Editing a minibinder against a streptococcal flavin reductase family protein

The target is a flavin reductase family protein from Streptococcus, possibly a single domain of it.

Target sequence: MKKNFETSKLYYGFPVIILGYKDDNFGYNITTSSSSYTLGDMVVIGLYSPNNATKQIKQHNEFTLHIPQLNIMAEVEQAGFVSHRDKLEMTGFAYHLSEKVDAPILEACHLVFECVVEHVSEFGAYTNIVARIVGRQIDEDLLDDKGNLDHGRLNPLIYLGDGTARAYRQLDETVTPLGQFMKVKKQALRNNKEN

The binder is an 80-residue minibinder, starting from this sequence: GSEELKEAIKYLKEGNPPLEEVKQESAKQMGKENAKKVFDKIEDRFGNGLDESEIKKFAIIVLEAYEENPGLPVEELIQD

The predicted pose of the binder on its target:
């Protein structure tokens, strides 16, 4: 039985991301976020409007989006807690500049999207940014011998929870190929029929 | 002043005092209401997941932001 769930915060599973951007005060900066998705060459991110990153990305219209790994999450959490600081300095992340957008690429992150803002809209205290992906950088260790993504090596952390408690969950090692759920159901129906 | 706050931050980072002293110094430097907001947000975000050392680190990070951004409300220095 369903109930009304009264909350202003409900994260149903979003990958943790790091945004890199041009910052008028610090040169380049980063922040941690999560509310995002991609479709084709489009990425959409949701940000708290007063955050420094939100203001700077709206001003400069270019950014990088990174998928962090477990081993850097202490720094990622620090970058996600405070605003209006030089967070590249605070975290000590090594970086180089993208050749396609005016934004940093963190060397510790294995997957990076290079993004150009196309549309911005406001909703309450939040800013929605729709961007075009103009480049993708991926570490070779995430690729198989044919140059395709080995998704088993891509391990984003999933941010989820409500206004009372939030947590990170890791992807477990279970992989179900597309179509396998149909196969399993057919086999179960056959087994029941034979019994 | 600002010089007093810079010296306080240096002391907190280098001296590694107990958490209660970090709380007292935060309240002295940014006011009791602002300090309460900071520590309440740390607890709300992380619950019992942090030890004393990490709680102090987050509090000092906010003090540094506060020193670097005079006139900004504490609410703008802490990401939601």
């Amino acid at each position: 039985m369903k109930k009304n769930f009264e909350t202003s915060k409900l994260y149903y599973g979003f990958p943790v991301i790091i945004l890199g951007y041009k910052d008028d005060n610090f040169g380049y900066n980063i922040t941690t976020s999560s509310s995002s998705y991609t479709l084709g060459d489009m990425v959409v991110i949701g940000l708290y409007s007063p955050n420094n990153a939100t203001k700077q990305i709206k001003q400069h219209n270019e950014f990088t989006l990174h998928i962090p790994q477990l081993n850097i999450m202490a720094e990622v959490e620090q970058a996600g807690f405070v605003s209006h600081r030089d967070k590249l300095e605070m975290t000590g992340f090594a970086y180089h500049l993208s050749e396609k957008v005016d934004a940093p690429i963190l060397e510790a992150c294995h997957l990076v999207f290079e993004c150009v803002v196309e549309h911005v809209s406001e909703f309450g205290a939040y800013t929605n940014i729709v961007a075009r992906i103009v480049g993708r950088q991926i570490d070779e260790d995430l690729l198989d011998d044919k140059g395709n993504l080995d998704h088993g090596r891509l391990n984003p952390l999933i941010y989820l929870g409500d206004g009372t408690a939030r947590a990170y969950r890791q992807l477990d090692e279970t992989v179900t190929p597309l179509g396998q759920f149909m196969k399993v159901k057919k086999q179960a129906l056959r087994n029941n029929k034979e019994n | 002043g600002s010089e007093e706050l810079k010296e306080a931050i240096k002391y907190l980072k280098e001296g590694n005092p107990p958490l209660e002293e970090v709380k007292q110094e935060s309240a002295k430097q940014m006011g009791k209401e602002n300090a309460k907001k900071v520590f309440d947000k740390i607890e709300d975000r992380f619950g019992n997941g942090l030890d004393e050392s990490e709680i102090k680190k987050f509090a000092i990070i906010v003090l540094e932001a506060y020193e670097e951004n005079p006139g900004l409300p504490v609410e703008e220095l802490i990401q939601d």

The site centres on a target helix bearing E77, Q78, G80 and F81 and the following loop, V82 to R85. Target K9, T31, Y48, N51, K87, M90 and R166 lie around it. The binder meets this surface with helices 3 and 4 and its C-terminal loop. All structures and binding effects here are computed, and none is measured. Each trial edits the baseline, the best binder so far, and is compared with it.

Trial 1. What does I78L/Q79N do in the binder's loop? I78 rests on target F81, while Q79 lies along target G80 to S83 and hydrogen bonds to T31 and K87.

Result: Predicted binding is improved, and both edits enter the baseline. L78 still meets target F81. N79 keeps the bonds to target T31 and the F81 backbone, loses the one to K87, and adds bonds to S83 and the V82 backbone. The shorter amide may fit well here, but either edit could explain the gain.

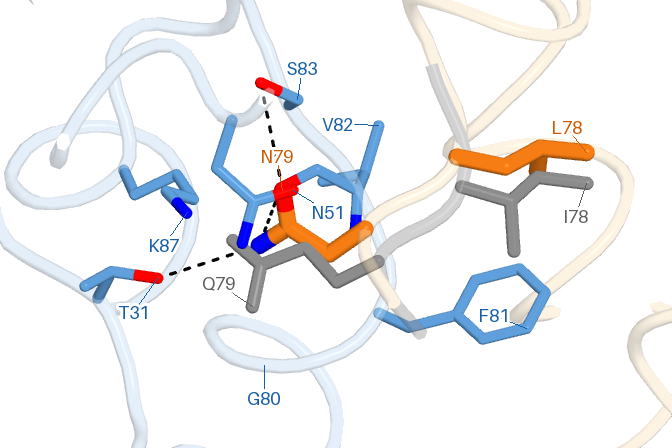
Binder I78L/Q79N, with old side chains gray, new ones orange, and target residues including T31, F81 and S83 blue. Only one of the repeated predictions is pictured each time, with dashes for its possible hydrogen bonds; some don't hold up in repeat predictions, and the text doesn't count them.

Trial 2. How does I61V/E68Q fare in helix 4? Binder I61 sits against target Q78, V82 and M90, while E68 only grazes target H84 and R85.

Result: Predicted binding is greatly reduced, and the baseline stays. No reliable bound arrangement emerges. Valine may underfill a largely nonpolar patch, though the lost charge could also matter.

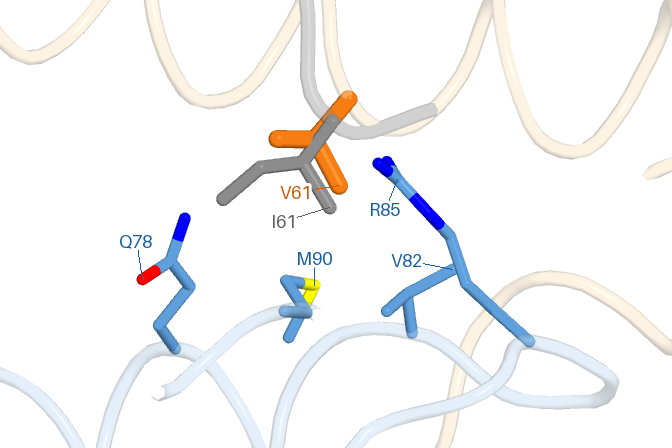
Binder I61V with target Q78, V82, R85 and M90.

Trial 3. What follows from L12I/E52D/D80Q? Binder L12 in helix 1 and E52 in helix 4 make no lasting target contact. Terminal D80 touches target Y48 and bonds through its backbone to N51.

Result: The variant outperforms the baseline in silico and replaces it. I12 and D52 remain off the interface, Q80 keeps the contact with target Y48, and binder I61 gains a backbone hydrogen bond to target R85. These contacts do not reveal which edit helps.

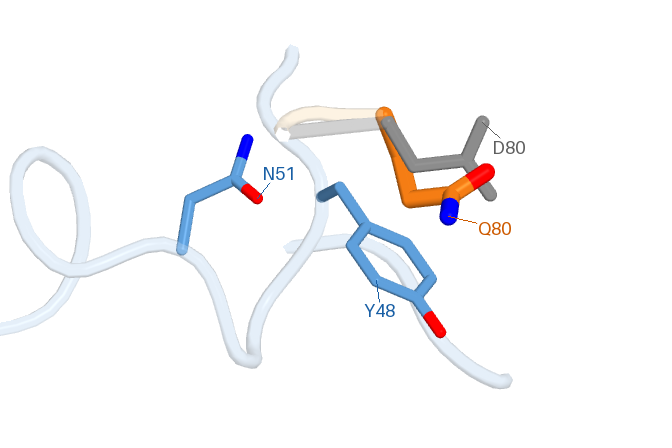
Binder D80Q with target Y48 and N51.

Trial 4. What is the effect of K41E/N79S? Binder K41 in helix 3 leans on target F81, and N79 hydrogen bonds to target T31 and S83.

Result: Predicted binding is essentially unchanged, so neither edit is kept. E41 still touches target F81, as binder R45 now does. S79 gives up those two bonds but keeps its backbone pairing with F81, which suggests that the side-chain bonds are dispensable.

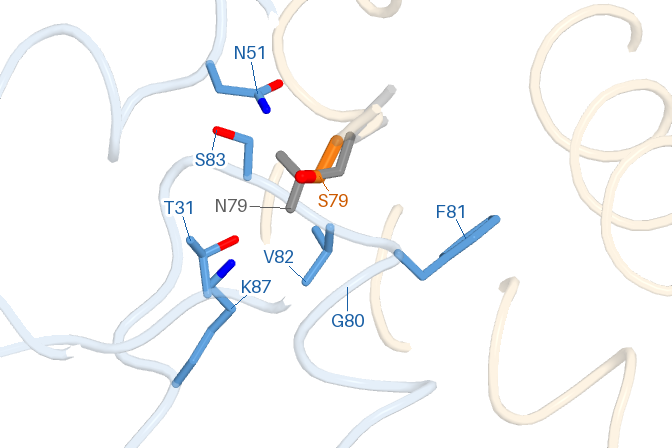
Binder N79S with target residues including T31, F81 and S83.

Trial 5. What happens with A65G, where the binder's helix 4 alanine lies against target R85?

Result: It underperforms in silico and is set aside. G65 hardly reaches target R85, although binder E68 gains a salt bridge to that arginine. Removing the methyl group probably costs both packing and helix stability.

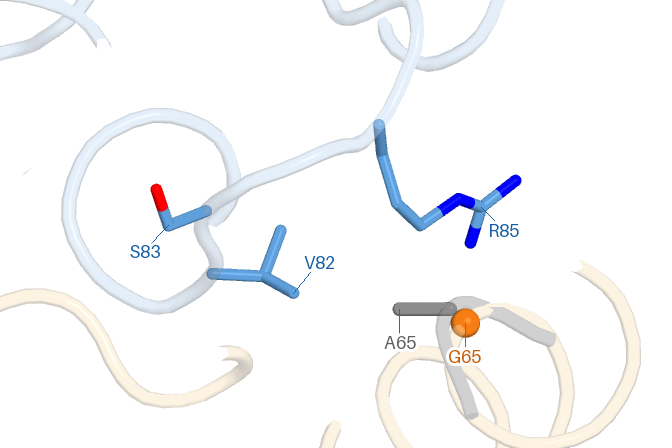
Binder A65G with target V82, S83 and R85.

Trial 6. How does F58I/L77F/L78A compare? Binder F58 in helix 4 contacts target Q78 and F81. In the loop, L77 pairs backbones with target S83, and L78 touches target F81.

Result: Predicted binding is sharply reduced, and the edits are dropped. The binder cannot be placed with confidence. Shrinking two side chains around target F81 is a plausible cause, but the added bulk at binder position 77 may contribute.

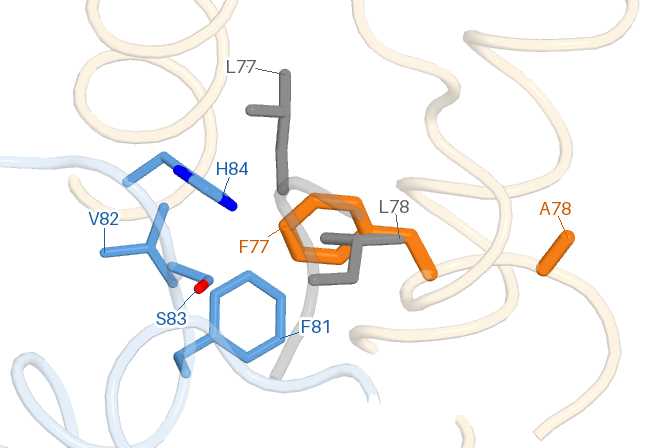
Binder L77F/L78A laid onto the earlier design's pose, with target F81 to H84.

Trial 7. What does E68H/N79Y change? Binder E68 brushes target R85, while N79 bonds to target T31, S83 and the backbones of F81 and V82.

Result: The baseline stands, as predicted binding is reduced. H68 has no persistent contact. Y79 keeps the backbone pairing with target F81 and bonds to the T32 backbone, but loses the bonds to T31, V82 and S83. Since serine also lost these, the ring's bulk or the histidine is a likelier cause.

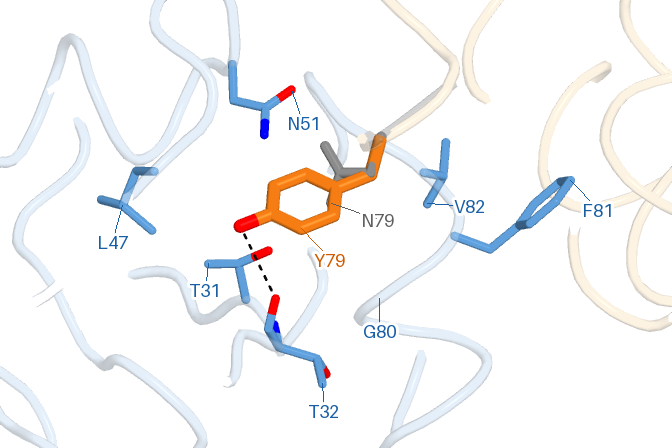
Binder N79Y with target residues including T31, T32, N51 and F81.

Trial 8. What comes of F46H/E64D/Q80A? Binder F46 in helix 3 meets target E77 and F81, E64 in helix 4 forms a salt bridge with target R85, and Q80 touches target Y48.

Result: This variant underperforms by a wide margin in silico and is discarded. With no dependable model of the complex, its contacts are unknown. Histidine may be too polar beside target F81, aspartate too short for R85, or alanine too small for Y48.

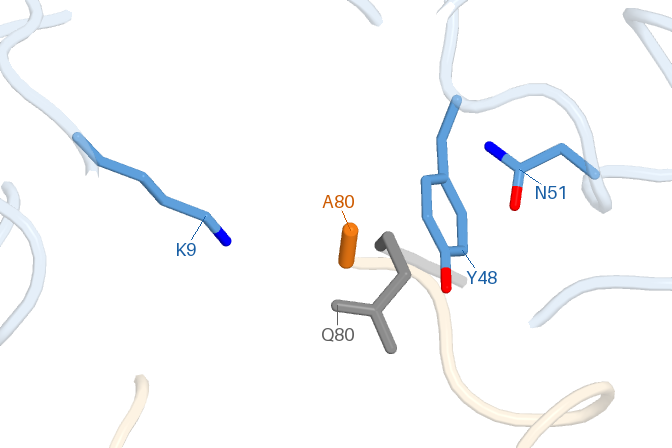
Binder Q80A with target K9, Y48 and N51.

Trial 9. What about K57I, at a helix 4 position that only skims target Q78?

Result: Predicted binding is improved, and I57 joins the baseline. It touches target Q78 just as lightly, so the contacts do not explain the gain.

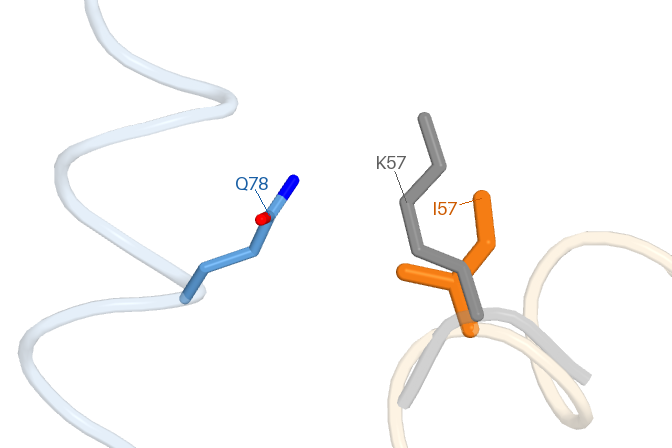
Binder K57I with target Q78.

Trial 10. How does L72R fare, given that this binder loop leucine rests against target H84?

Result: It outperforms the baseline in silico and is carried forward. R72 keeps the contact with target H84, and binder E68 gains a salt bridge to target R85. Arginine's long stem may preserve the packing while its charged tip suits the solvent.

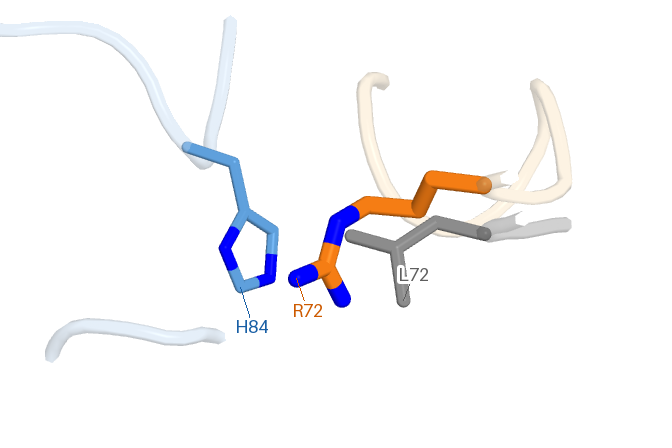
Binder L72R with target H84.

Trial 11. What does I42A do in helix 3, where the binder's isoleucine presses on target F81?

Result: Predicted binding is greatly reduced, with no trustworthy placement of the binder, and I42 stays. Alanine probably leaves a gap beside the target's ring, and may also loosen the binder's own fold.

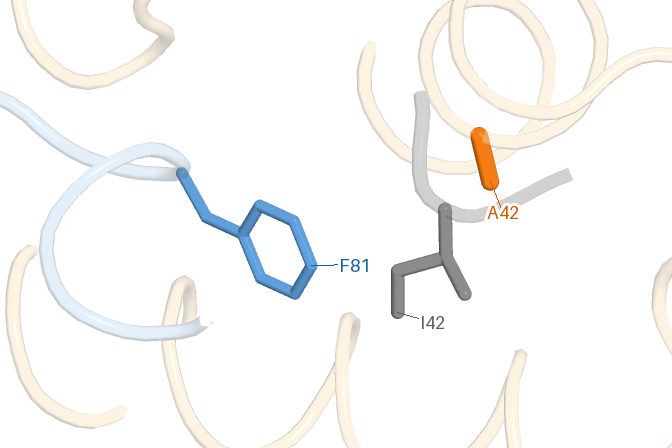
Binder I42A with target F81.

Trial 12. What is the effect of D44E, whose original helix 3 residue makes a backbone hydrogen bond to target R166?

Result: The variant is about level in silico, and D44 is retained. E44 has only a glancing contact with target R166, suggesting that the bond contributes little.

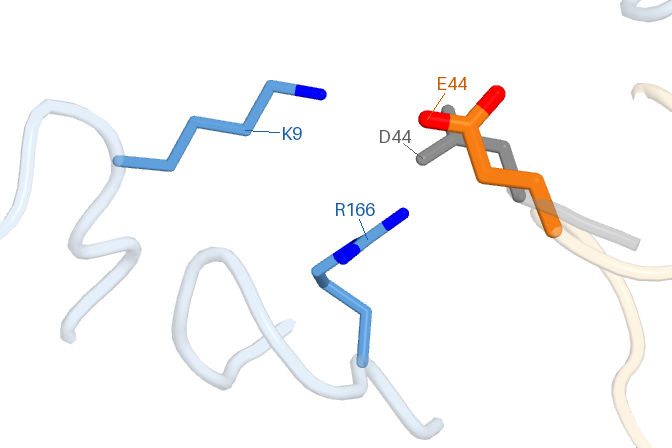
Binder D44E with target K9 and R166.

Trial 13. What follows from F46L/E68Q/L77I? Binder F46 contacts target F81, E68 pairs its charge with target R85, and L77 shares a backbone bond with target S83.

Result: The edits are left behind, with predicted binding strongly reduced. L46 loses steady contact and Q68 scarcely meets target R85, while I77 keeps its backbone bond. Binder Q80 also loses a backbone bond to target N51. The missing aromatic packing and salt bridge are likely causes, though neither is isolated.

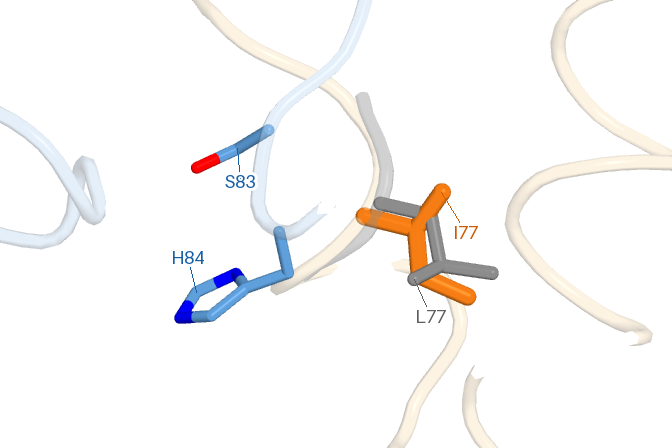
Binder L77I with target S83 and H84.

Trial 14. What happens with E76D, at a binder loop position in faint contact with target S83 and H84?

Result: Predicted binding is about the same, and the baseline holds. D76 is equally peripheral, so side-chain length seems to matter little here.

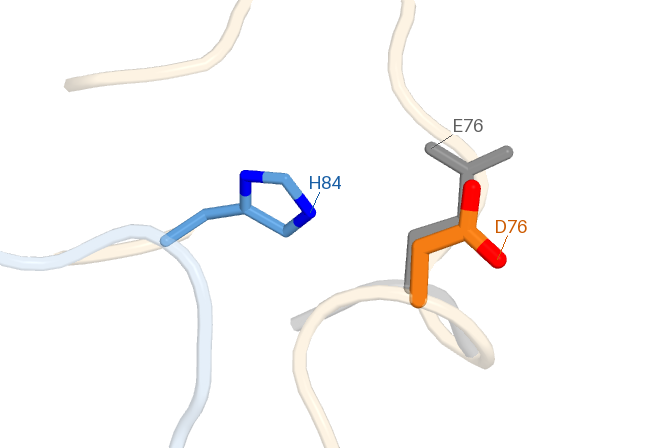
Binder E76D with target H84.

Trial 15. How does N79E compare? In the current baseline, binder N79 hydrogen bonds to target T31, N51 and the backbones of G80 and F81.

Result: Predicted binding is effectively unchanged, and N79 remains. E79 keeps the bonds to target T31 and F81, loses those to N51 and G80, and forms a salt bridge with K87. The gains and losses may offset each other, or the backbone pairing may matter most.

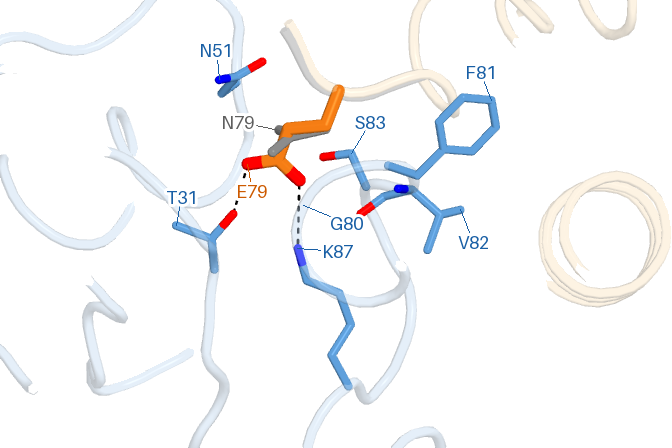
Binder N79E with target residues including T31, N51, F81 and K87.

Trial 16. What does I42M/I61V do? Binder I42 lies against target F81, and I61 spans target Q78, V82 and M90.

Result: It heavily underperforms in silico and is not adopted. M42 still touches target F81. V61 keeps target V82 and M90 but loses Q78, which binder I57 now contacts. Isoleucine's shape may matter at either position. Both variants containing I61V fare poorly, but each carries a second edit.

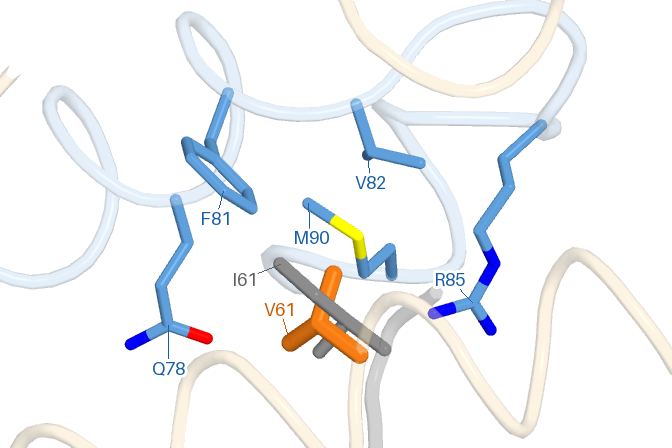
Binder I61V with target Q78, F81, V82, R85 and M90.

The best design overall comes from trial 10 and carries L12I/E52D/K57I/L72R/I78L/Q79N/D80Q. Its predicted binding is greatly improved over the start, and its interface is modelled with confidence.

Final sequence: GSEELKEAIKYIKEGNPPLEEVKQESAKQMGKENAKKVFDKIEDRFGNGLDDSEIKIFAIIVLEAYEENPGRPVEELLNQ

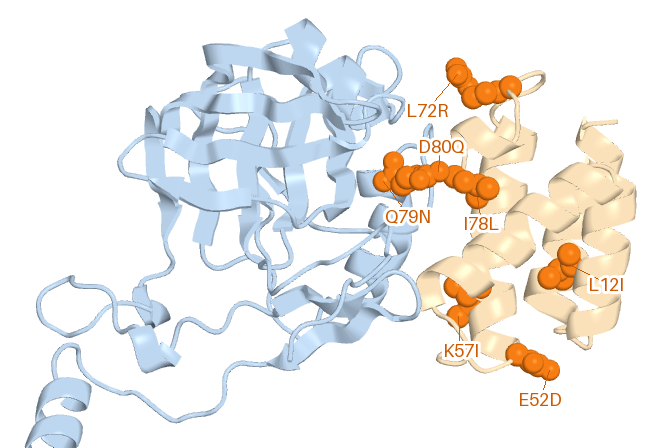
The final complex, with the target pale blue, the binder pale orange, and side chains that differ from the start as orange spheres.

The predictions favor a nonpolar cradle around target F81, built from binder I42, F46, F58, V62 and L78 and edged by K41 and R45. Beside it, binder I61 covers target Q78, V82 and M90. The evidence for keeping a substantial hydrophobic side chain is most direct at position 42, while that for 46, 58, 61 and 78 comes from combined edits.

At target R85, the favored arrangement is binder A65 flanked by acidic E64 and E68. Arginine is preferred to leucine at binder position 72, beside target H84, and isoleucine to lysine at 57. Binder positions 77 and 79 pair their backbones with target S83 and F81, and 79 appears to accept asparagine, glutamate or serine. The predictions argue against glycine at 65, more tentatively against tyrosine at 79, and most strongly against shrinking the side chains around target F81.